# Designing a binder against a DUF2513 domain-containing protein from *Haematobacter missouriensis*

The target is a DUF2513 domain-containing protein from *Haematobacter missouriensis*.

Target sequence: MKERRCEAWTCCDSLALPPSLVSRLRWSETMKKDDECFRQLMFELEAGEDWVHYISLDEGDYASEKRYYHALMLADAGALEVSGKHSDHFRIRDQGYTLLAVMRDANAWGKVKAGAKAAGGYGARALLAAAEAYAVARVKQHLGLPLS

Starting binder sequence: SVEYFDELFDQLESYSPKQAPQTAFEIWIYGLDDDDDDEDFEELADLFEEVADAAEEADEDEDDEERRERFREAFERFREVFLKILERREERQ

Here is the predicted structure of the unmutated complex.
Amino acid sequence: MKERRCEAWTCCDSLALPPSLVSRLRWSETMKKDDECFRQLMFELEAGEDWVHYISLDEGDYASEKRYYHALMLADAGALEVSGKHSDHFRIRDQGYTLLAVMRDANAWGKVKAGAKAAGGYGARALLAAAEAYAVARVKQHLGLPLS
Amino acid sequence: SVEYFDELFDQLESYSPKQAPQTAFEIWIYGLDDDDDDEDFEELADLFEEVADAAEEADEDEDDEERRERFREAFERFREVFLKILERREERQ
Repeated sequence: MKERRCEAWTCCDSLALPPSLVSRLRWSETMKKDDECFRQLMFELEAGEDWVHYISLDEGDYASEKRYYHALMLADAGALEVSGKHSDHFRIRDQGYTLLAVMRDANAWGKVKAGAKAAGGYGARALLAAAEAYAVARVKQHLGLPLS
Repeated sequence: SVEYFDELFDQLESYSPKQAPQTAFEIWIYGLDDDDDDEDFEELADLFEEVADAAEEADEDEDDEERRERFREAFERFREVFLKILERREERQ
């Protein structure tokens, strides 16, 4: 590993520890996906009076950090749209409403979580994919269409 | 009907760890809508999670025959319970 040393003391922070890798690992290891956090966040956004919601990142406040990064995970998955100069304004996209529909029903939500585990765990992308699969199967059932 | 779903399960000839869990999920949702019996749901959910776990393990090492056999066993347990629940509900109708 070649190091790039800056003799100014500020550069030592990036070189004194396993460098930028530590930052990336710490982020991914300290911010676990929490399916109930996703659920509560979607309910709060739906209940809001505005079409666009402000979600700030208050550094040092774990609850704020957890909530903000879960919103970003939902945006990366396509359930929310993120905007604004600081990536802190969110609105629900069409795919997000599919997810909300299953989140409102505990039975549907339980099944969607089981399906997400089969698709790779409780990440926002897997939950959304399972919610879409749930919706398709349910529509076919209600219309009397064959599954295959 | 139970025969329809039994045939759908048979169509999963190789029980591919990558595809079978998603197909089983779709069969579960399609066949057992509006289930009020919490015990049936919990049993199927537990078995489905076993299928998902076993599929992930089998997919990690495709040459591990023991992992593939555990996946097939988990899938067959899910299938047996699903079909028994479906049959019981059809008898009540």

Structures and outcomes alike are computed, not measured, so read every effect on binding as a prediction.

## Tryptophan 28 to aspartate, tyrosine 30 to glutamine

With the mutations tryptophan 28 to aspartate and tyrosine 30 to glutamine, both on the binder's helix 2, the variant scores far below the current lead, here the starting design. In that lead, Trp28 packs on the target's Lys111 and Ala114. Tyr30 lies against the target's Lys140, Gln141, Leu145 and Leu147, its backbone hydrogen-bonding to Gln141 and its side chain to the backbone of Leu145. The changed complex is not modelled confidently, so no new contacts can be read. Losing two aromatic surfaces together is a plausible cause. The lead stays.

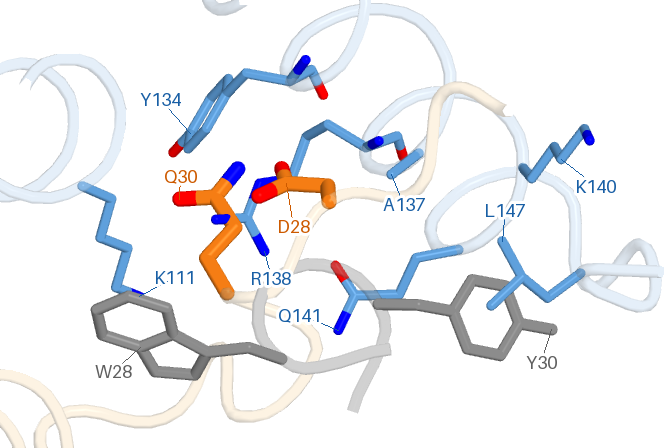
Tryptophan 28 to aspartate and tyrosine 30 to glutamine, old side chains gray and new ones orange, laid onto the earlier pose beside target residues (blue) including Lys111, Gln141 and Leu147. Dashes in these pictures mark polar contacts in a single prediction; a bond that most other predictions lack is treated as absent in the text.

## Glutamate 26 to arginine, aspartate 53 to leucine

Glutamate 26 to arginine, on helix 2, and aspartate 53 to leucine, on helix 3, give a variant that scores level with the current lead. Residue 26 rests on the target's Leu147 both before and after. Residue 53 has no steady contact with the target in either form. Leu147 is nonpolar, which may be why reversing the charge beside it matters little. The lead is unchanged.

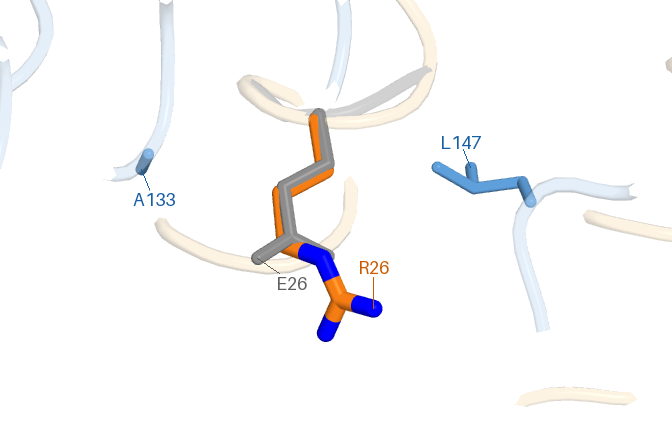
Glutamate 26 to arginine, near the target's Ala133 and Leu147.

## Isoleucine 29 to lysine, phenylalanine 41 to leucine, aspartate 53 to phenylalanine

This variant combines isoleucine 29 to lysine on helix 2 with phenylalanine 41 to leucine and aspartate 53 to phenylalanine on helix 3, and it underperforms the current lead in silico by a wide margin. In the lead, Ile29 packs on the target's Lys111, Tyr134, Ala137 and Arg138, and its backbone hydrogen-bonds to Arg138. Phe41 covers Gly110 and Lys111, while Asp53 touches nothing steadily. The model of the variant is too uncertain to show what replaces these contacts. Lysine probably suits position 29 poorly because it brings positive charge towards Lys111 and Arg138, though the other mutations may contribute. The lead stands.

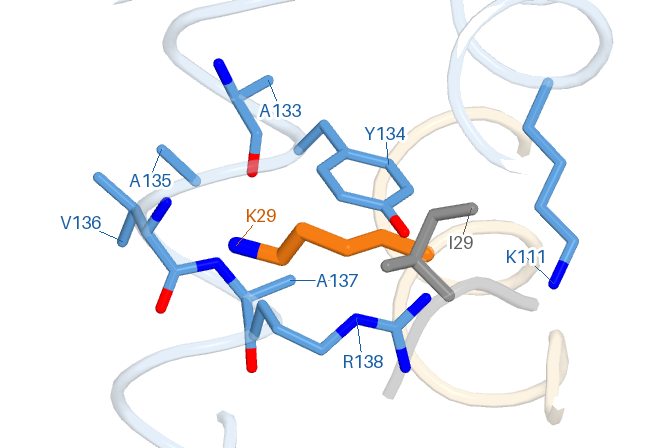
Isoleucine 29 to lysine, laid onto the earlier design's pose, with target residues including Lys111, Tyr134, Ala137 and Arg138.

## Phenylalanine 5 to tyrosine, isoleucine 29 to alanine

Phenylalanine 5 to tyrosine, on helix 1, and isoleucine 29 to alanine, on helix 2, produce a variant that scores above the current lead and replaces it. Residue 5 has no steady target contact before or after. Ala29 keeps the packing on the target's Tyr134 and the backbone hydrogen bond to Arg138, but gives up the rest of isoleucine's packing. Nearby, Phe25 now also reaches the target's Val112 and Ala130, and Tyr30 gains Ala137 while its backbone loses the hydrogen bond to Gln141. The smaller side chain may let its neighbors settle more closely, but tyrosine 5 cannot be ruled out as a contributor.

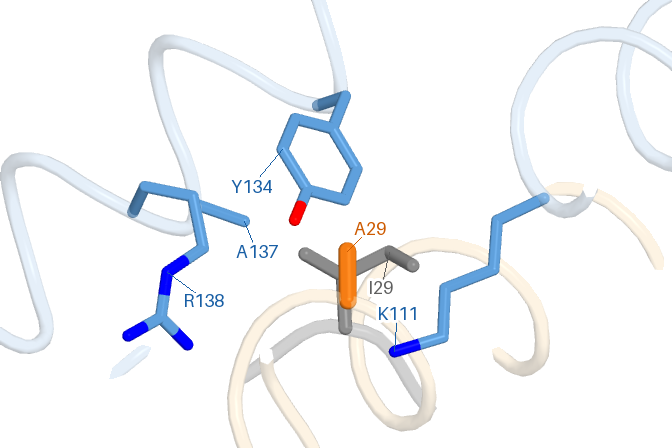
Isoleucine 29 to alanine, with the target's Lys111, Tyr134, Ala137 and Arg138.

## Leucine 8 to tyrosine, alanine 29 to proline

Here leucine 8 to tyrosine, on helix 1, joins alanine 29 to proline, on helix 2; the variant scores far below the current lead. Leu8 had packed on the target's Leu147, and Ala29 had held Tyr134 by packing and Arg138 through its backbone. No reliable arrangement emerges for the new pair. Proline fits poorly in the middle of a helix, which likely hurts at position 29, though the share due to tyrosine 8 is unknown. The lead is kept.

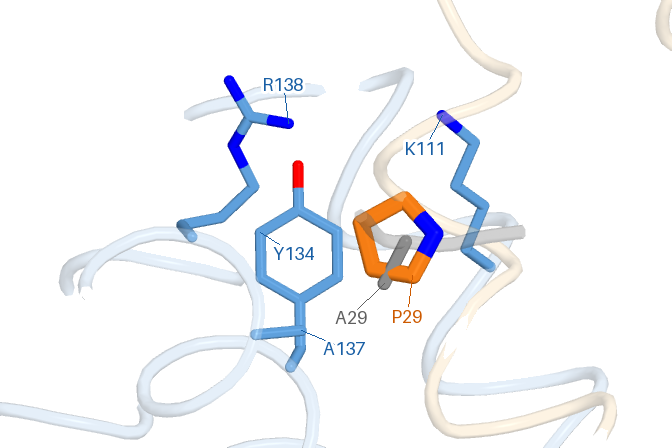
Alanine 29 to proline, laid onto the earlier design's pose, with the target's Lys111, Tyr134, Ala137 and Arg138.

## Phenylalanine 25 to glutamate, glutamate 26 to tryptophan, tryptophan 28 to arginine, aspartate 36 to lysine

Three mutations fall on helix 2, phenylalanine 25 to glutamate, glutamate 26 to tryptophan and tryptophan 28 to arginine, and a fourth, aspartate 36 to lysine, on the loop after it. Together they score far below the current lead. Phe25 had packed on the target's Lys111, Val112, Gly115, Ala130, Ala133 and Tyr134; Glu26 on Leu147; Trp28 on Lys111 and Ala114. Asp36 had formed a salt bridge with Lys111. The new complex cannot be placed with confidence. Lysine 36 would set like charges against each other at Lys111, one likely problem among four changes. The lead remains.

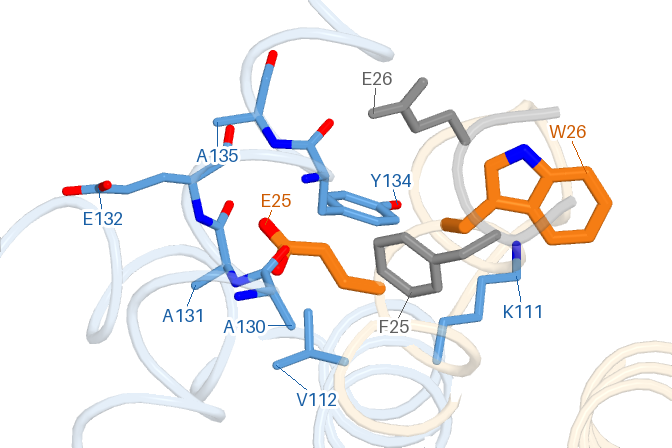
Phenylalanine 25 to glutamate and glutamate 26 to tryptophan, laid onto the earlier design's pose, with target residues including Lys111, Val112, Ala130 and Tyr134.

## Glutamate 26 to methionine, alanine 29 to tyrosine

Glutamate 26 to methionine and alanine 29 to tyrosine both alter helix 2, and the variant falls far below the current lead in silico. Glu26 had rested on the target's Leu147, and Ala29 on Tyr134, with a backbone hydrogen bond to Arg138. The prediction gives no dependable view of the replacements. Tyrosine is much larger than alanine, so crowding at position 29 is a reasonable suspicion, but methionine 26 is not separately tested. The lead carries on.

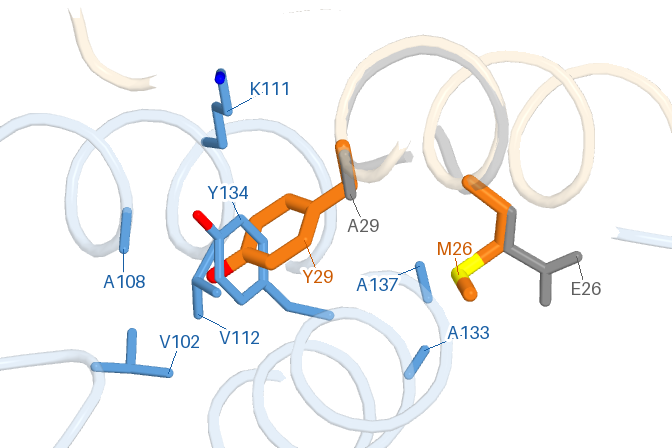
Glutamate 26 to methionine and alanine 29 to tyrosine, laid onto the earlier design's pose, with target residues including Lys111, Val112, Ala133 and Tyr134.

## Phenylalanine 25 to leucine, isoleucine 27 to tyrosine, tyrosine 30 to arginine, phenylalanine 48 to tyrosine

Phenylalanine 25 to leucine, isoleucine 27 to tyrosine and tyrosine 30 to arginine change helix 2, and phenylalanine 48 to tyrosine changes helix 3. This variant scores far below the current lead. Phe25 had filled the nonpolar surface around the target's Val112 and Ala130, Ile27 had touched Leu147, and Phe48 had packed on Ala114, Gly115 and Ala118. Tyr30 had packed on Ala137, Lys140, Gln141 and Leu147, with hydrogen bonds to Arg138 and Leu145. None of the new contacts is modelled reliably. Arginine 30 adds positive charge near Lys140 and Arg138, a possible but unproven cause. The lead holds.

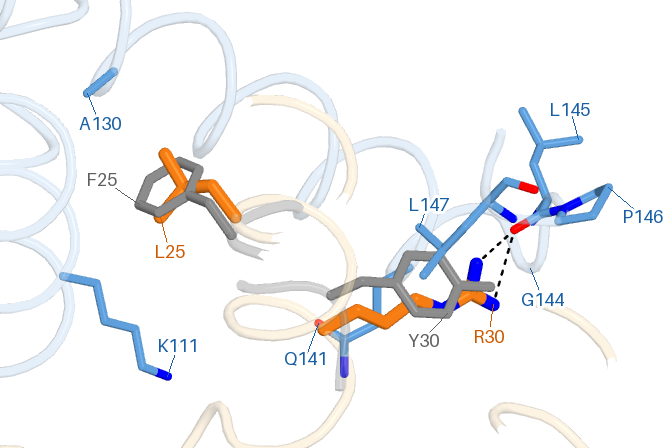
Phenylalanine 25 to leucine and tyrosine 30 to arginine, with target residues including Lys111, Ala130, Gln141 and Leu147.

## Aspartate 33 to leucine, aspartate 36 to asparagine

Aspartate 33 to leucine and aspartate 36 to asparagine both sit in the binder's loop between helices 2 and 3, and the variant underperforms the current lead by a large margin in silico. Asp33 had packed on and formed a salt bridge with the target's Arg138, and its backbone had hydrogen-bonded to Lys111. Asp36 had formed a salt bridge with Lys111. The predicted pose is no longer trustworthy. Removing two negative charges that face positive target residues is the likely reason, although the pair leaves their shares unknown. The lead is retained.

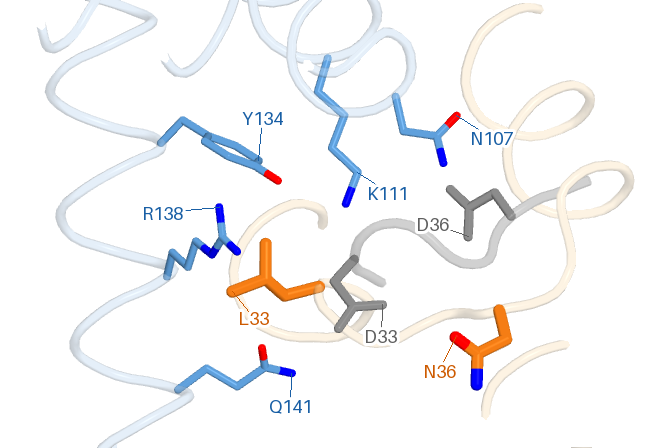
Aspartate 33 to leucine and aspartate 36 to asparagine, with target residues including Lys111 and Arg138.

## Tryptophan 28 to glutamine, glutamate 49 to tyrosine

Tryptophan 28 to glutamine, on helix 2, and glutamate 49 to tyrosine, on helix 3, leave the variant far below the current lead. Trp28 had packed on the target's Lys111 and Ala114; Glu49 had packed on Lys117 and paired with it in a salt bridge. What the new side chains do cannot be read from so uncertain a model. Glutamine lacks tryptophan's broad aromatic face, which may count for much here, but the two mutations are not separated. The lead does not change.

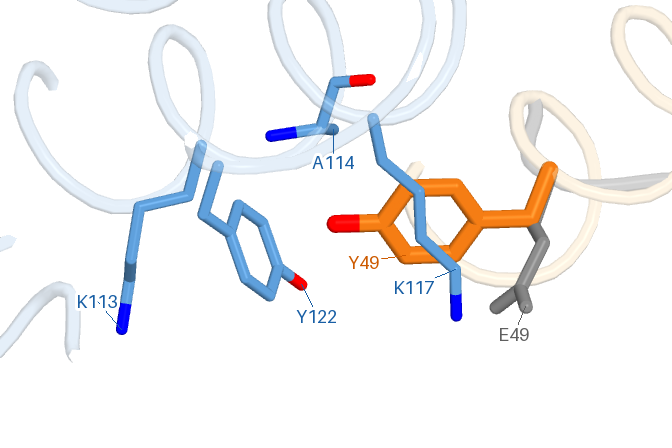
Glutamate 49 to tyrosine, laid onto the earlier design's pose, with target residues including Ala114 and Lys117.

## Tryptophan 28 to tyrosine, tyrosine 30 to glycine, leucine 32 to methionine, phenylalanine 41 to leucine

Tryptophan 28 to tyrosine and tyrosine 30 to glycine on helix 2, leucine 32 to methionine in the following loop, and phenylalanine 41 to leucine on helix 3 make a variant that scores far below the current lead. This time the contacts are visible, in a shifted pose. Tyr28 keeps the target's Lys111 but loses Ala114. Gly30 retains only the backbone hydrogen bond to Arg138, Met32 keeps its backbone bond to Lys111 and adds one to Arg138, and Leu41 merely grazes Asn107. Phe25 also loses Val112 and Ala130. Glycine has no side chain to replace tyrosine's packing, a probable part of the loss. The lead remains in place.

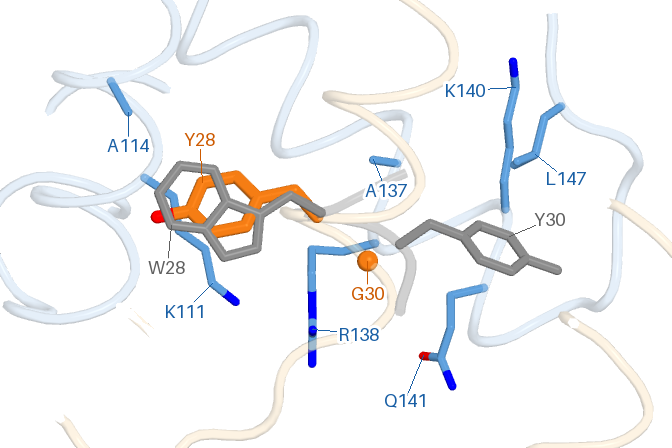
Tryptophan 28 to tyrosine and tyrosine 30 to glycine, with target residues including Lys111, Ala114, Gln141 and Leu147.

## Phenylalanine 25 to aspartate, aspartate 34 to glutamine, phenylalanine 41 to tyrosine, glutamate 49 to alanine

The mutations are phenylalanine 25 to aspartate on helix 2, aspartate 34 to glutamine in the loop, and phenylalanine 41 to tyrosine and glutamate 49 to alanine on helix 3. The variant scores far below the current lead. Phe25 had packed among the target's Val112, Ala130, Ala133 and Tyr134, Phe41 on Gly110 and Lys111, and Glu49 on Lys117 with a salt bridge. Asp34 had sat close to the like-charged Asp105. The new pose is unresolved. A charged aspartate is a poor match for the nonpolar surface under residue 25, though four changes share the result. The lead stays put.

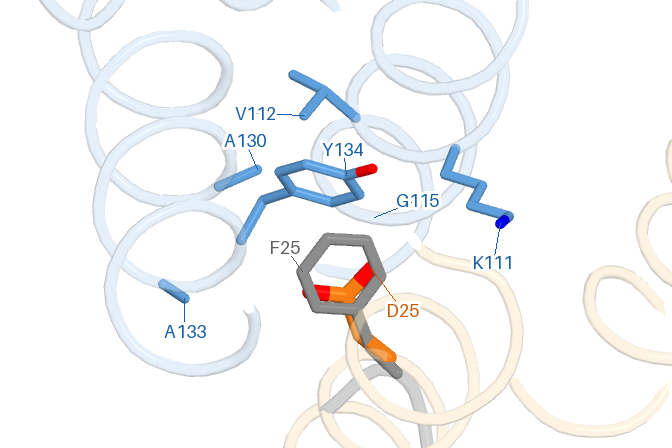
Phenylalanine 25 to aspartate, laid onto the earlier design's pose, with target residues including Val112, Ala130, Ala133 and Tyr134.

## Threonine 23 to glutamine, glutamate 26 to leucine, phenylalanine 75 to valine

Threonine 23 to glutamine and glutamate 26 to leucine, on helix 2, combine with phenylalanine 75 to valine, on helix 4, in a variant that outperforms the current lead in silico and takes its place. Leu26 keeps the contact with the target's Leu147 and adds Ala133. Residues 23 and 75 make no steady target contact before or after. Elsewhere, Tyr4 gains Pro146 and Phe41 gains Asn107, while Phe25 loses Ala133 and Trp28 loses Ala114. A nonpolar side chain suits these nonpolar neighbors, which may explain the gain, but the other two mutations cannot be excluded.

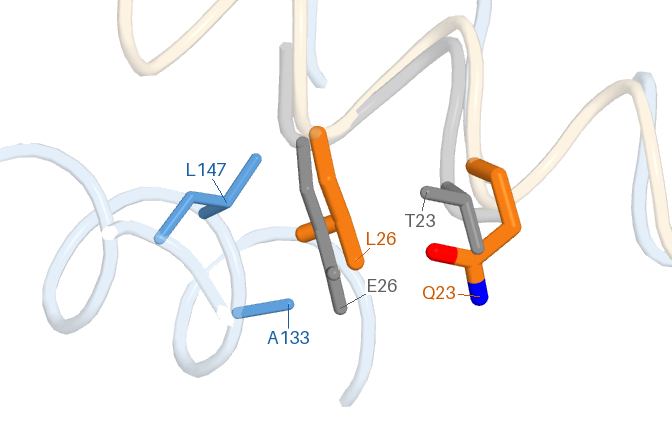
Threonine 23 to glutamine and glutamate 26 to leucine, with the target's Ala133 and Leu147.

## Tyrosine 30 to alanine, glycine 31 to glutamine

Tyrosine 30 to alanine, at the end of helix 2, and glycine 31 to glutamine, in the adjoining loop, yield a variant that scores far below the current lead. Ala30 still packs on the target's Gln141 and Leu147 and keeps its backbone hydrogen bond to Arg138, but loses Ala137, Lys140, Pro146 and the side-chain hydrogen bond to Leu145's backbone. Gln31 gains a backbone hydrogen bond to Arg138, and Trp28 regains Ala114. Tyr4 loses Pro146, and Leu26 loses Leu147. The lost tyrosine contacts may weigh most, yet the contacts do not fully account for so large a drop. The lead survives.

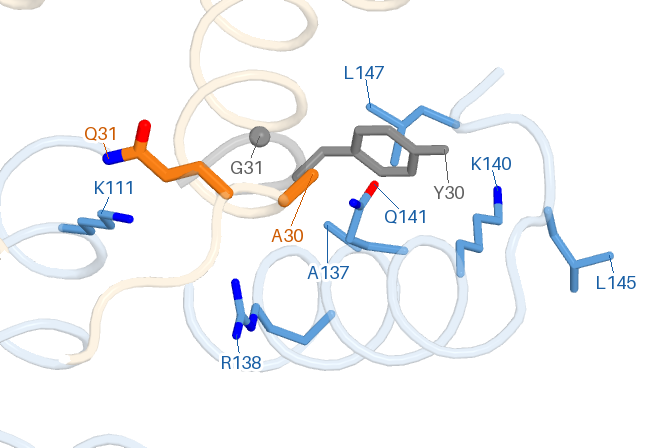
Tyrosine 30 to alanine and glycine 31 to glutamine, with target residues including Ala137, Arg138, Gln141 and Leu145.

## Leucine 8 to glutamine, tyrosine 30 to alanine, leucine 32 to proline, glutamate 57 to alanine

Leucine 8 to glutamine on helix 1, tyrosine 30 to alanine on helix 2, leucine 32 to proline in the loop and glutamate 57 to alanine on helix 3 form a variant that scores above the current lead and becomes the new one. Gln8 packs on the target's Leu147 and its side chain hydrogen-bonds to that residue's backbone, where Leu8 had made only slight contact. Ala30 keeps Ala137, Gln141 and Leu147 but loses its hydrogen bonds. Pro32 only grazes Lys111, and residue 57 touches nothing steadily. Tyr4 moves onto Gln141 and Gly144, and its side chain hydrogen-bonds to Leu145's backbone. That may make up for the similar bond lost with Tyr30, though no single mutation can claim the gain.

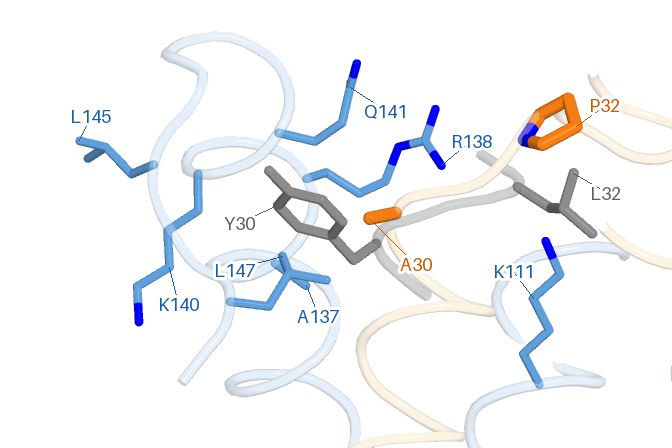
Tyrosine 30 to alanine and leucine 32 to proline, with target residues including Lys111, Ala137, Gln141 and Leu147.

## Glutamine 8 to isoleucine, alanine 29 to tryptophan, phenylalanine 48 to isoleucine

Glutamine 8 to isoleucine on helix 1, alanine 29 to tryptophan on helix 2 and phenylalanine 48 to isoleucine on helix 3 bring the variant far below the current lead. Gln8 had held the target's Leu147 by packing and a hydrogen bond, Ala29 had met Tyr134 and Arg138, and Phe48 had packed on Ala114, Gly115 and Ala118. The altered interface has no dependable model. Tryptophan's bulk in alanine's place is a likely obstacle, but isoleucine cannot make glutamine's side-chain hydrogen bond either. The lead is not replaced.

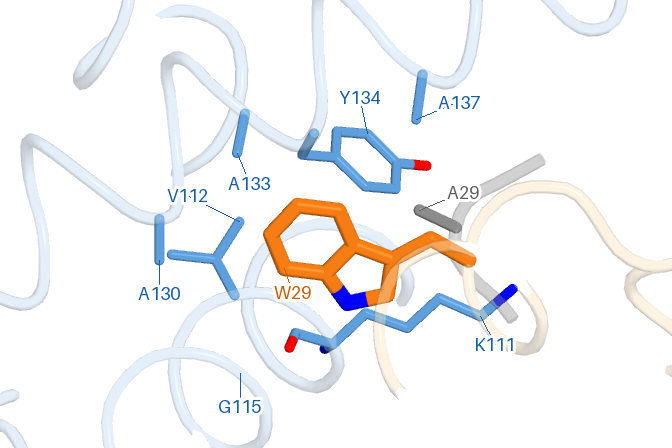
Alanine 29 to tryptophan, with target residues including Lys111, Val112, Ala130 and Tyr134.

## Glutamine 11 to leucine, glutamate 49 to tyrosine

Glutamine 11 to leucine, on helix 1, and glutamate 49 to tyrosine, on helix 3, leave the variant scoring about level with the current lead, which is kept. Gln11 had only brushed the target's Ser148, and Leu11 has no steady contact. Tyr49 packs on Ala114 and Lys117, where Glu49 had touched both lightly. Ala30 and Pro32 gain backbone hydrogen bonds to Arg138 and Lys111, while Asp34 loses Asn107 and Asp33 comes near the like-charged Asp105. These gains and losses may roughly cancel.

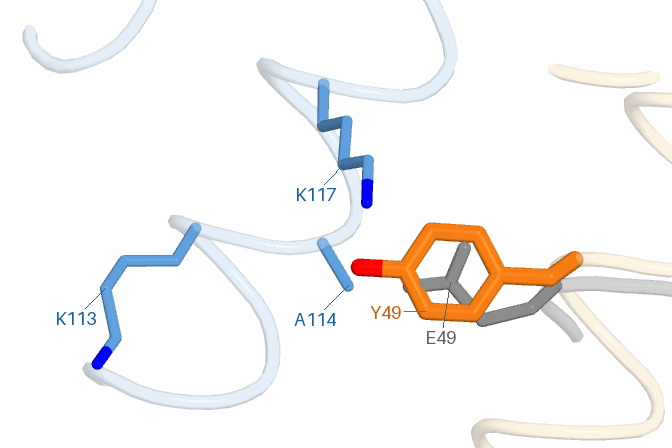
Glutamate 49 to tyrosine, with the target's Lys113, Ala114 and Lys117.

## The final sequence

The overall best is the variant that introduced glutamine 8, alanine 30, proline 32 and alanine 57, on top of the mutations carried forward earlier. It scores far above the starting design.

Final binder sequence: SVEYYDEQFDQLESYSPKQAPQQAFLIWAAGPDDDDDDEDFEELADLFEEVADAAEAADEDEDDEERRERFREAVERFREVFLKILERREERQ

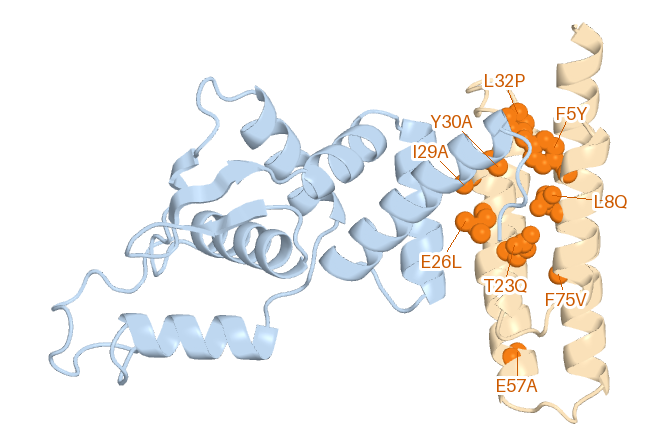
The whole final complex, target pale blue and binder pale orange, with the side chains that differ from the start shown as orange spheres.

## What this target wants from a binder

The predictions favor a helix 2 that lays a mostly nonpolar face on the target's helices. Position 25 calls for phenylalanine against Val112, Gly115, Ala130 and Tyr134; glutamate, aspartate and leucine all appear in variants that fall far behind. Position 28 favors tryptophan on Lys111 and Ala114, and even tyrosine comes with a large loss. These replacements always arrive with others, so the evidence is consistent rather than isolated.

Position 29 favors a small side chain. Alanine appears in a gain, whereas lysine, proline, tyrosine and tryptophan accompany large losses. Leucine suits position 26, between Ala133 and Leu147, although arginine there was neutral in the starting design. Position 30 depends on its surroundings: alanine appears in both a large loss and a gain.

At the target's closing loop, Tyr4 and Gln8 offer side chains that hydrogen-bond to the backbones of Leu145 and Leu147. Near Lys111 and Arg138, the binder's loop benefits from acidic residues: in the final model Asp33 pairs with Arg138 and Asp34 with Lys111. On helix 3, phenylalanine 48 covers Ala114, Gly115 and Ala118, and both replacements tried there sit in losing combinations. Position 49 looks more forgiving, since tyrosine is neutral when Trp28 is intact.

What to avoid, on these predictions, is charge under residue 25, bulk or proline at position 29, and added positive charge facing Lys111, Arg138 and Lys140.